# Antibody side chains against an integrase DNA-binding domain

A glutamate on a helix, close to a loop bearing leucine and phenylalanine, marks this site on an integrase DNA-binding domain-containing protein from Gammaproteobacteria. The binder is an antibody Fv. All structures and effects here come from prediction, and none is confirmed by experiment.

Target: MARPLNRLTARAVQTLITAGYHADGGGLYLLVKHSGTKSWVLRYRRQGRLREMGLGAVRLFGLQEARAVALEQQKLLAQGKDPIDERRCTRVVGATFG

Starting design: VH: QVQLQESGPGLVKPSETLSLTCTVSGGSIHSSIKYWGWIRQPPGKGLEWIGSIFLSASRNYNPSLKSRVTISVDTSKNQFSLKMNSMTAADTAVYYCARSDPIYLDDEDGPIYGNNSYWGQGTLVTVSS VL: QSALTQPPSVSGAPGQRVAISCTGSSANIDGRDYIHWYQQLPRTAPKLLIYGKNKRASGVPDRFSGSQSGTSASLVITGLQPEDEADYFCQSFDSSDRAQVFGTGTKVTVL

Backbone model:
Amino acid sequence: MARPLNRLTARAVQTLITAGYHADGGGLYLLVKHSGTKSWVLRYRRQGRLREMGLGAVRLFGLQEARAVALEQQKLLAQGKDPIDERRCTRVVGATFG
Amino acid sequence: QVQLQESGPGLVKPSETLSLTCTVSGGSIHSSIKYWGWIRQPPGKGLEWIGSIFLSASRNYNPSLKSRVTISVDTSKNQFSLKMNSMTAADTAVYYCARSDPIYLDDEDGPIYGNNSYWGQGTLVTVSS
Amino acid sequence: QSALTQPPSVSGAPGQRVAISCTGSSANIDGRDYIHWYQQLPRTAPKLLIYGKNKRASGVPDRFSGSQSGTSASLVITGLQPEDEADYFCQSFDSSDRAQVFGTGTKVTVL
Repeated sequence: MARPLNRLTARAVQTLITAGYHADGGGLYLLVKHSGTKSWVLRYRRQGRLREMGLGAVRLFGLQEARAVALEQQKLLAQGKDPIDERRCTRVVGATFG
Repeated sequence: QVQLQESGPGLVKPSETLSLTCTVSGGSIHSSIKYWGWIRQPPGKGLEWIGSIFLSASRNYNPSLKSRVTISVDTSKNQFSLKMNSMTAADTAVYYCARSDPIYLDDEDGPIYGNNSYWGQGTLVTVSS
Repeated sequence: QSALTQPPSVSGAPGQRVAISCTGSSANIDGRDYIHWYQQLPRTAPKLLIYGKNKRASGVPDRFSGSQSGTSASLVITGLQPEDEADYFCQSFDSSDRAQVFGTGTKVTVL
């Protein structure tokens, strides 16, 4: 039985001010920092340990984008890959002058 | 190496619908962590962003064009498309497709978007009787 | 949606330094928004030059540098070369509309 998904609304993302983690489901959270800034994080378990990765600032993309990014990370987990490790490879390459 | 190529008619009559396709090679379009977009440039003028799609999740359009623009994806053909209704002479421009990749900066907790890492070569669309 | 303001043109002799300003209002550039820069050679597509305020895209010579403070950004070319003659555009991301905003463009002429 899957845990509840899509618990947040776009309005809730805009209006929440309580510092802390606000769950959307599937390991996706809205993090409201004490400074008031908002970001997306993904929490997942790998090899018995709980890990957390940042998915981006709310000011840069919204709930739909956060859900899509979270889904892509869950696909990596299903393939036996660790999203944080995969991100480290991507950060080394960076943006290109193409 | 990822390459983008625009295709479609070079001539469109006023009031008709423009339909352009961007074919992606050297990489898969169905990755949901990239934006795929359209940007245009009237001859001798600046760049204007039309819209972008984050595959299967969200579409964002230039507010001034939003009412007449649709961006769609055909993953089986590795293509994404632009439809723009009610074309006028003011819509004459070179149309580019583009891909935005996530960027990781030290002072951000995750990726940022909103740049244009890869561009097609562009296709001129003229609106004339 | 407003464009970002750039000077229409700048010029310099080979080896000289040129700077291109990119200015928005608080409505165009949030102090938290990142400015990207593009080079467009004649009759070609734009190419990403500078991203995230000041990071050079892969393969971009170190004579190109970017900076950003508040609602203003600058692209500087030192040691100007004939091949740098092009149009240059700044670009921001409007977080309220989740929309790209381009600058008006600057033509760099090498004398």

Numbering runs sequentially along each chain. Each mutant is built on, and compared with, the best design so far, called the template.

## The target's tail

Light-chain A57→W changes a CDR-L2 residue that only grazes target A95 and F97. Flag on A57→W: possible no-op for predicted affinity. The tryptophan rests on target G94, which has no side chain and probably offers the ring little to grip.

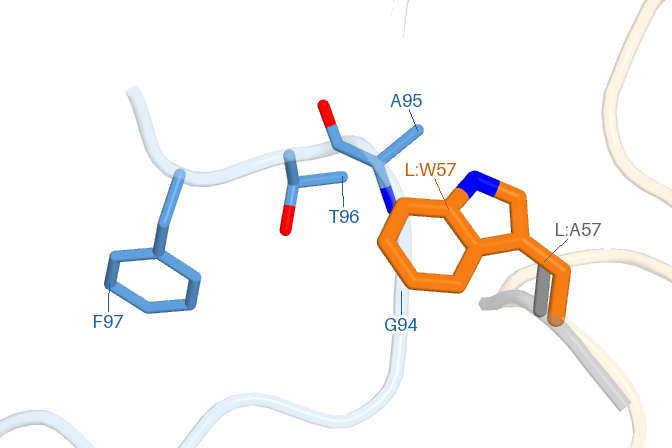
Light-chain A57→W near target G94 to F97, with the old side chain gray, the new one orange and the target blue. Only one of the repeated predictions is pictured each time, with dashes for its possible hydrogen bonds; the description keeps to bonds found in a majority of the models.

Next door, light-chain S58→P replaces a serine whose backbone hydrogen-bonds to that of target F97. I'd call S58→P neutral for predicted binding. Proline keeps the bond, so the serine side chain seems dispensable. The starting design remains the template.

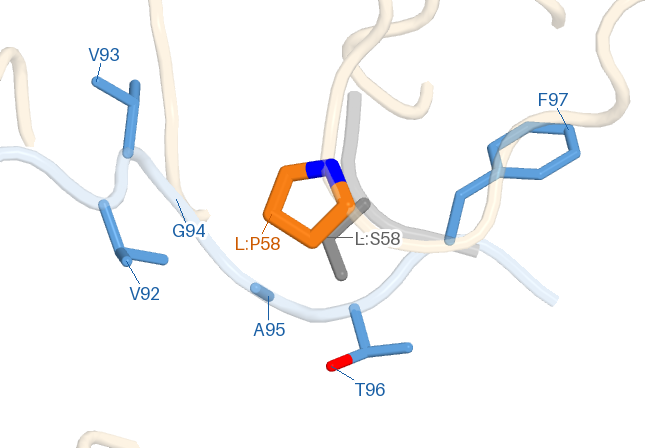
Light-chain S58→P beside target V92 to F97.

## The helices and the central loop

Heavy-chain Y104→I removes a CDR-H3 ring that lies against target R87. Engineered into the template, the change is predicted to preserve binding, and it is not kept. Isoleucine packs on target R87 and R91, with a backbone hydrogen bond to R91. Contact with the arginines' hydrocarbon stems may be all this position needs.

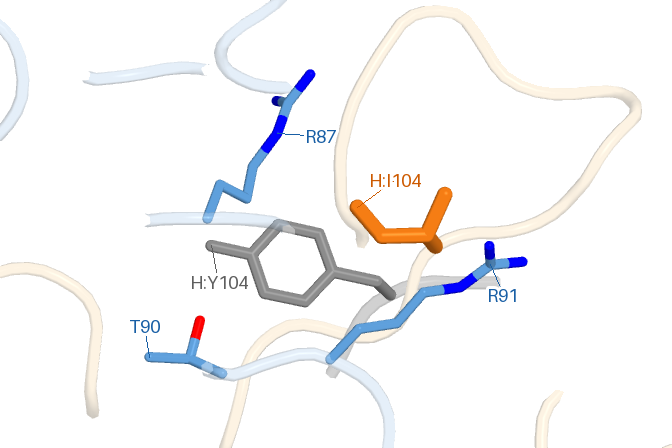
Heavy-chain Y104→I near target R87, T90 and R91.

Heavy-chain F54→Y/Y104→E/E108→W alters residues that respectively pack on target E65 and V69, lean on R87, and skim A57 and R59. As far as predicted binding goes, the combination is detrimental. It yields no reliable pose, and the blame cannot be pinned on any one change.

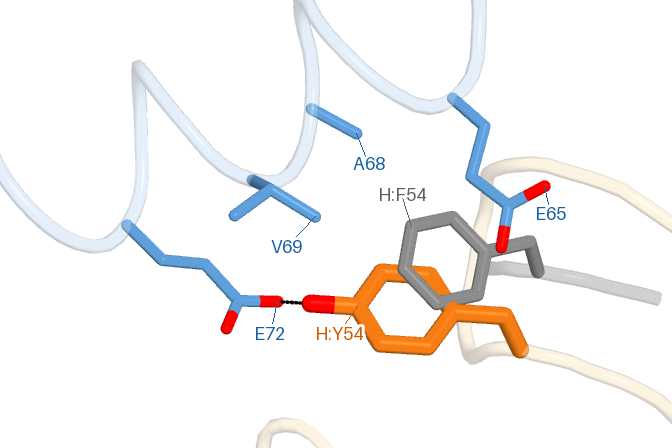
Heavy-chain F54→Y near target E65, A68, V69 and E72.

Heavy-chain I112→Y enlarges a CDR-H3 side chain that sits on target L60. Bearing this substitution, the binder is predicted to hold the target more strongly, and it becomes the template. Tyrosine stays on L60, while heavy-chain Y104 gains a hydrogen bond to target R87 and heavy-chain Y118 reaches target A95. The ring may cover the leucine better or help seat the whole loop.

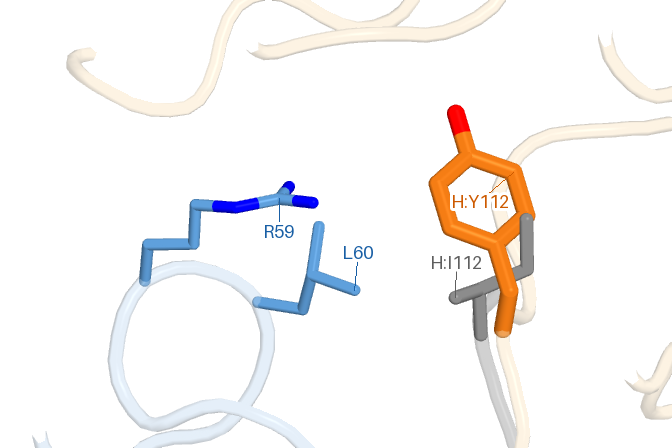
Heavy-chain I112→Y beside target R59 and L60.

In heavy-chain S58→I/P111→Y/N115→G, the serine hydrogen-bonds to target E65, the proline touches target L55, and the asparagine has no lasting contact. On this prediction, the set would make binding stronger, so all three changes enter the template. Heavy-chain I58 packs on target Q64 and E65, and G115 makes no steady contact. Heavy-chain Y111 pairs backbone to backbone with target L55 and lies against F61 and R87. That broad footprint could outweigh the contacts lost elsewhere, but no mutant separates the contributions.

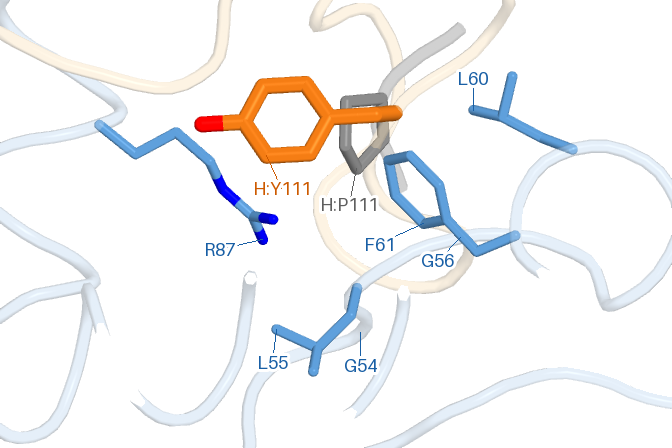
Heavy-chain P111→Y among target G54, L55, G56, L60, F61 and R87.

## CDR-H1 and CDR-H3

Heavy-chain I33→R puts a charge into CDR-H1 where isoleucine packs on target V69. Flag on I33→R: possible large loss of predicted affinity. The complex has no dependable pose. A long, charged side chain is probably a poor partner for the valine.

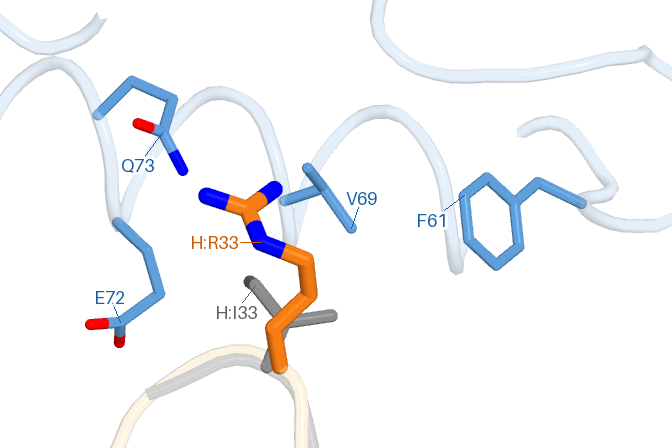
Heavy-chain I33→R near target F61, V69, E72 and Q73.

Heavy-chain K34→P changes the neighbouring lysine, which has no regular target contact. I'd call K34→P a heavy loser for predicted binding. No convincing pose emerges. Proline restricts the backbone and removes its amide hydrogen, so it may distort CDR-H1 between heavy-chain I33 and Y35, both of which face the target.

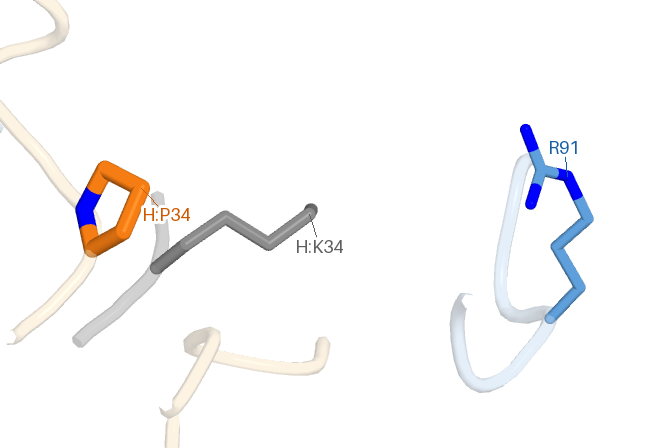
Heavy-chain K34→P, shown with target R91.

Heavy-chain Y113→R replaces a CDR-H3 ring resting on target L60. Engineered into the template, it tightens predicted binding greatly and is carried forward. The arginine hydrogen-bonds to the backbone of target L60, packs on F61 and forms a salt bridge with E65. The pose shifts: heavy-chain Y35 gains a hydrogen bond to E65, and heavy-chain F54 moves off target F61 and V69 onto A68. Arginine likely suits this spot because its stem can lie along a ring while its tip meets both an acid and a backbone carbonyl.

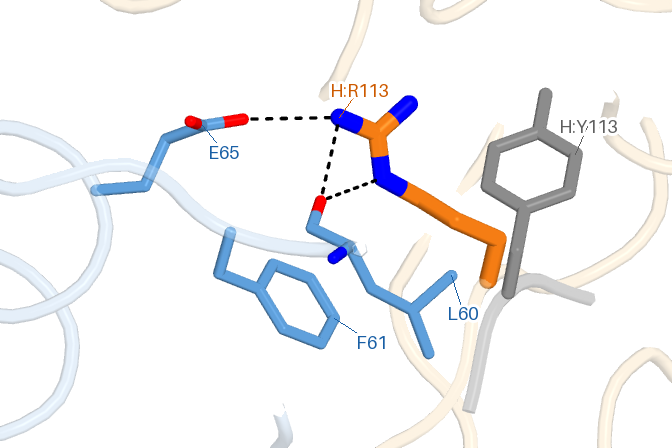
Heavy-chain Y113→R with target L60, F61 and E65.

## The rim of the interface

Light-chain K55→Q neutralizes a CDR-L2 lysine with no steady hold on the target. As far as modelled binding goes, K55→Q is detrimental. Glutamine makes no steady contact either, yet heavy-chain Y111 loses its backbone bond to target L55 and its packing on V69, and heavy-chain Y118 leaves target V93. The contacts do not explain how the effect travels so far.

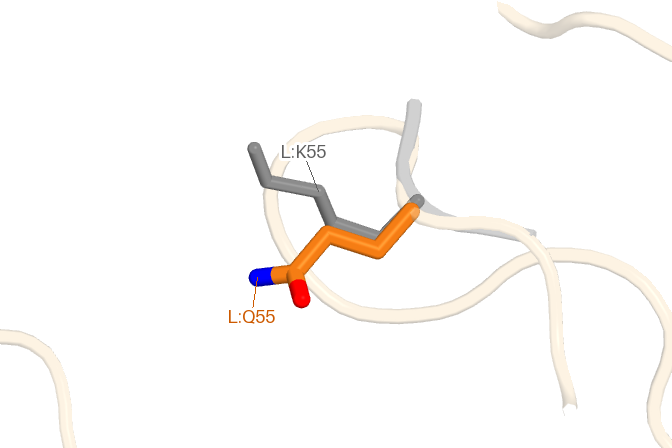
Light-chain K55→Q, with the old binder laid onto the new pose and no target residue close enough to draw.

Heavy-chain I33→R is now made in the current template, where the isoleucine touches target V69 and E72. Bearing the substitution, the binder is expected to bind far less strongly. Again no trustworthy pose appears. Even a nearby glutamate does not seem to compensate for losing compact, nonpolar packing.

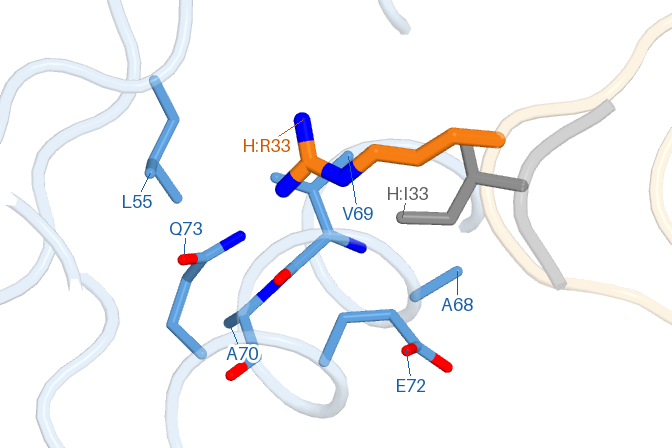
Heavy-chain I33→R, laid onto the template's pose, near target L55, A68, V69, A70, E72 and Q73.

Light-chain S95→G strips the side chain from a CDR-L3 residue that packs on target R59. On this prediction, S95→G would make binding weaker. Glycine hardly reaches R59, and heavy-chain R113 loses its salt bridge to target E65. The serine may help hold the target's loop in a position that favors that bridge.

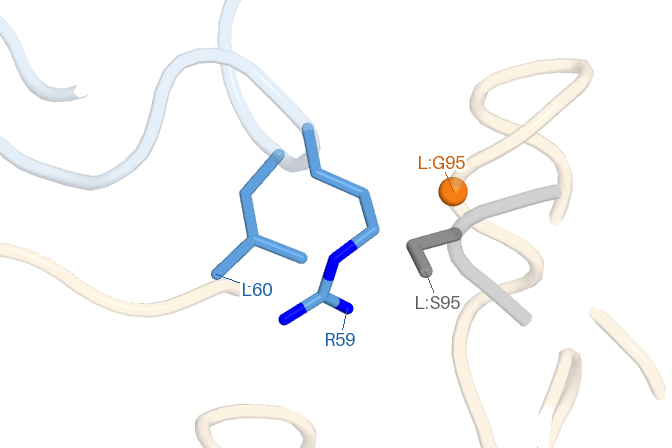
Light-chain S95→G beside target R59 and L60.

Heavy-chain L55→I is combined with light-chain F93→Y/S95→G. The old residues respectively brush target A68, pack on L60 and pack on R59. Flag on this trio: possible large loss of predicted affinity. Heavy-chain I55 settles on A68, but light-chain Y93 loses steady contact and G95 only grazes R59. Despite new contacts elsewhere, heavy-chain R113 loses its bridge to target E65, and heavy-chain Y111 its backbone bond to target L55. The glycine is already unfavorable alone, and the further loss cannot be divided between the other changes.

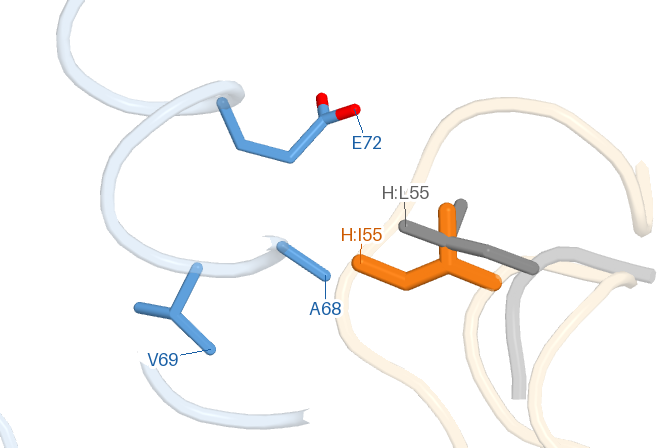
Heavy-chain L55→I near target A68, V69 and E72, with the old binder laid onto the new pose.

## Around the target's charged side chains

Heavy-chain Y35→F removes the hydroxyl from a ring that packs on target E65 and hydrogen-bonds to it. I'd call Y35→F a loser for predicted binding. Phenylalanine packs on target F61 and E65, but the hydrogen bond is gone, as is the salt bridge from light-chain R98 to E65. The hydroxyl probably helps orient the glutamate for its other partners.

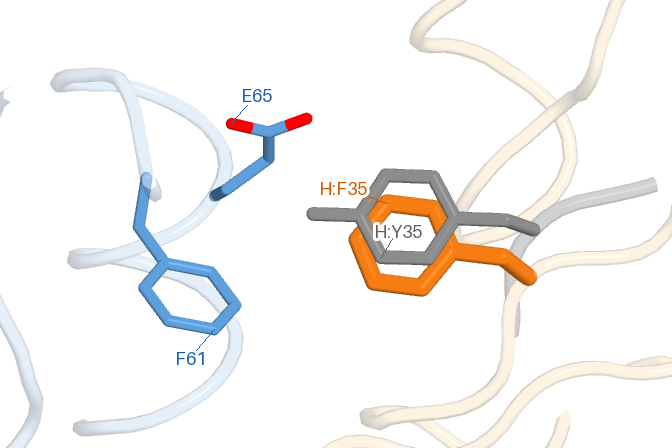
Heavy-chain Y35→F with target F61 and E65.

Light-chain D33→N neutralizes a CDR-L1 aspartate that forms a salt bridge with target R59. Engineered into the template, D33→N is predicted to preserve binding, and it is not adopted. Asparagine only skims target R59 and L60. The bridge appears to add little, perhaps because water competes for these charges.

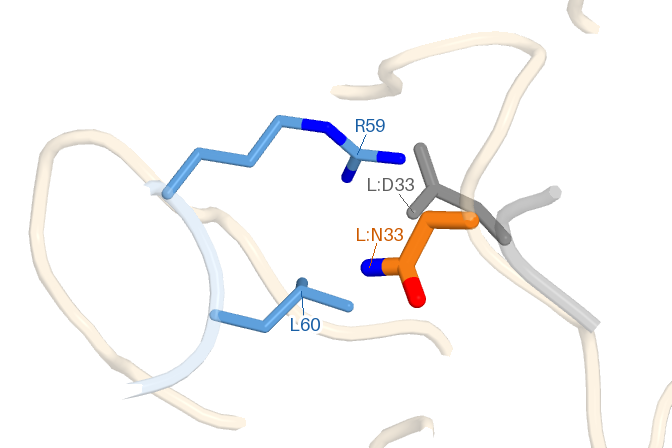
Light-chain D33→N beside target R59 and L60.

Heavy-chain Y112→F takes the hydroxyl off the ring lying on target L60. As far as computed binding goes, Y112→F is neutral, and tyrosine stays. Phenylalanine keeps the same contact, which suggests that the ring accounts for the earlier advantage over isoleucine.

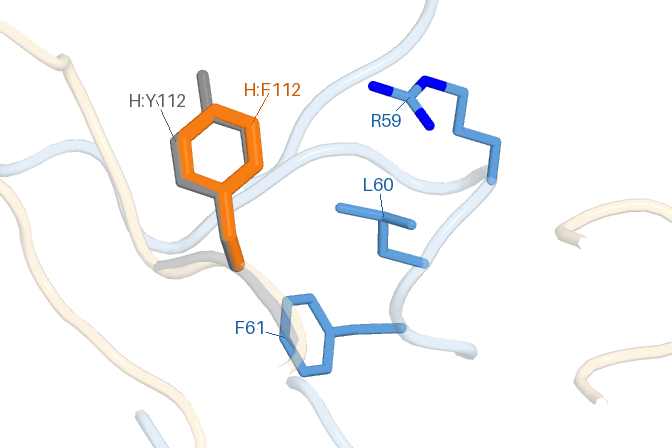
Heavy-chain Y112→F near target R59, L60 and F61.

Heavy-chain Y104→R changes the tyrosine that now packs on target R87 and R88. Bearing Y104→R, the binder is predicted to bind much less strongly. No credible pose is found. Repulsion from the target's arginines is a likely cause, consistent with uncharged isoleucine being tolerated here in the starting design.

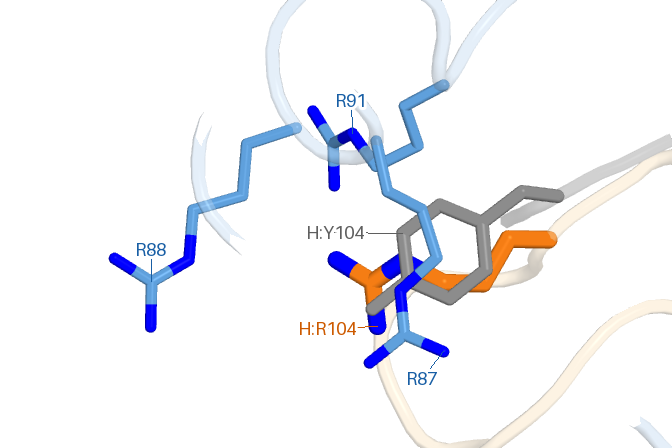
Heavy-chain Y104→R facing target R87, R88 and R91.

## The whole interface

The best design carries heavy-chain S58→I/P111→Y/I112→Y/Y113→R/N115→G with the original light chain. Its modelled interface is confident, and its predicted binding is far better than at the start.

Final design: VH: QVQLQESGPGLVKPSETLSLTCTVSGGSIHSSIKYWGWIRQPPGKGLEWIGSIFLSAIRNYNPSLKSRVTISVDTSKNQFSLKMNSMTAADTAVYYCARSDPIYLDDEDGYYRGGNSYWGQGTLVTVSS VL: QSALTQPPSVSGAPGQRVAISCTGSSANIDGRDYIHWYQQLPRTAPKLLIYGKNKRASGVPDRFSGSQSGTSASLVITGLQPEDEADYFCQSFDSSDRAQVFGTGTKVTVL

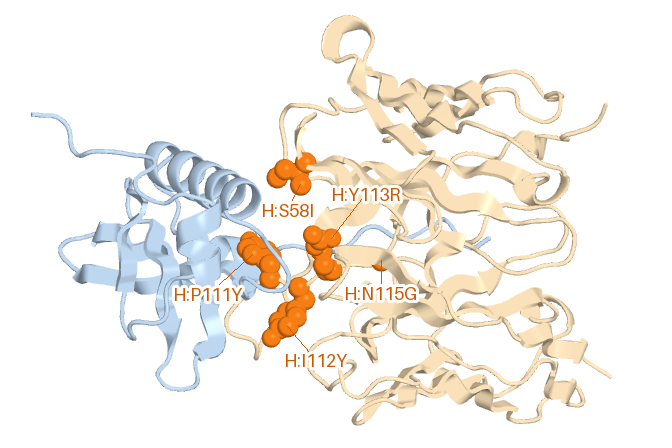
The final complex, with the target pale blue, the binder pale orange and side chains that differ from the start as orange spheres.

The predictions favor a polar network around target E65: arginine at heavy-chain 113 and the tyrosine hydroxyl at heavy-chain 35, joined by light-chain R98. Beside it, target L60 favors an aromatic ring at heavy-chain 112, with or without a hydroxyl. Heavy-chain Y111 spans target L55, F61, V69 and R87, although its benefit is seen only together with heavy-chain I58 and G115.

Farther out, the predictions favor nonpolar isoleucine at heavy-chain 33 against target V69, and an uncharged packing residue at heavy-chain 104 against target R87. They favor keeping light-chain S95 and, for unclear reasons, light-chain K55. The changes tried along the target's tail, and the loss of light-chain D33's salt bridge, make little computed difference. The clearest things to avoid are arginine at heavy-chain 33 or 104, proline at heavy-chain 34, and changes that cost target E65 its polar partners.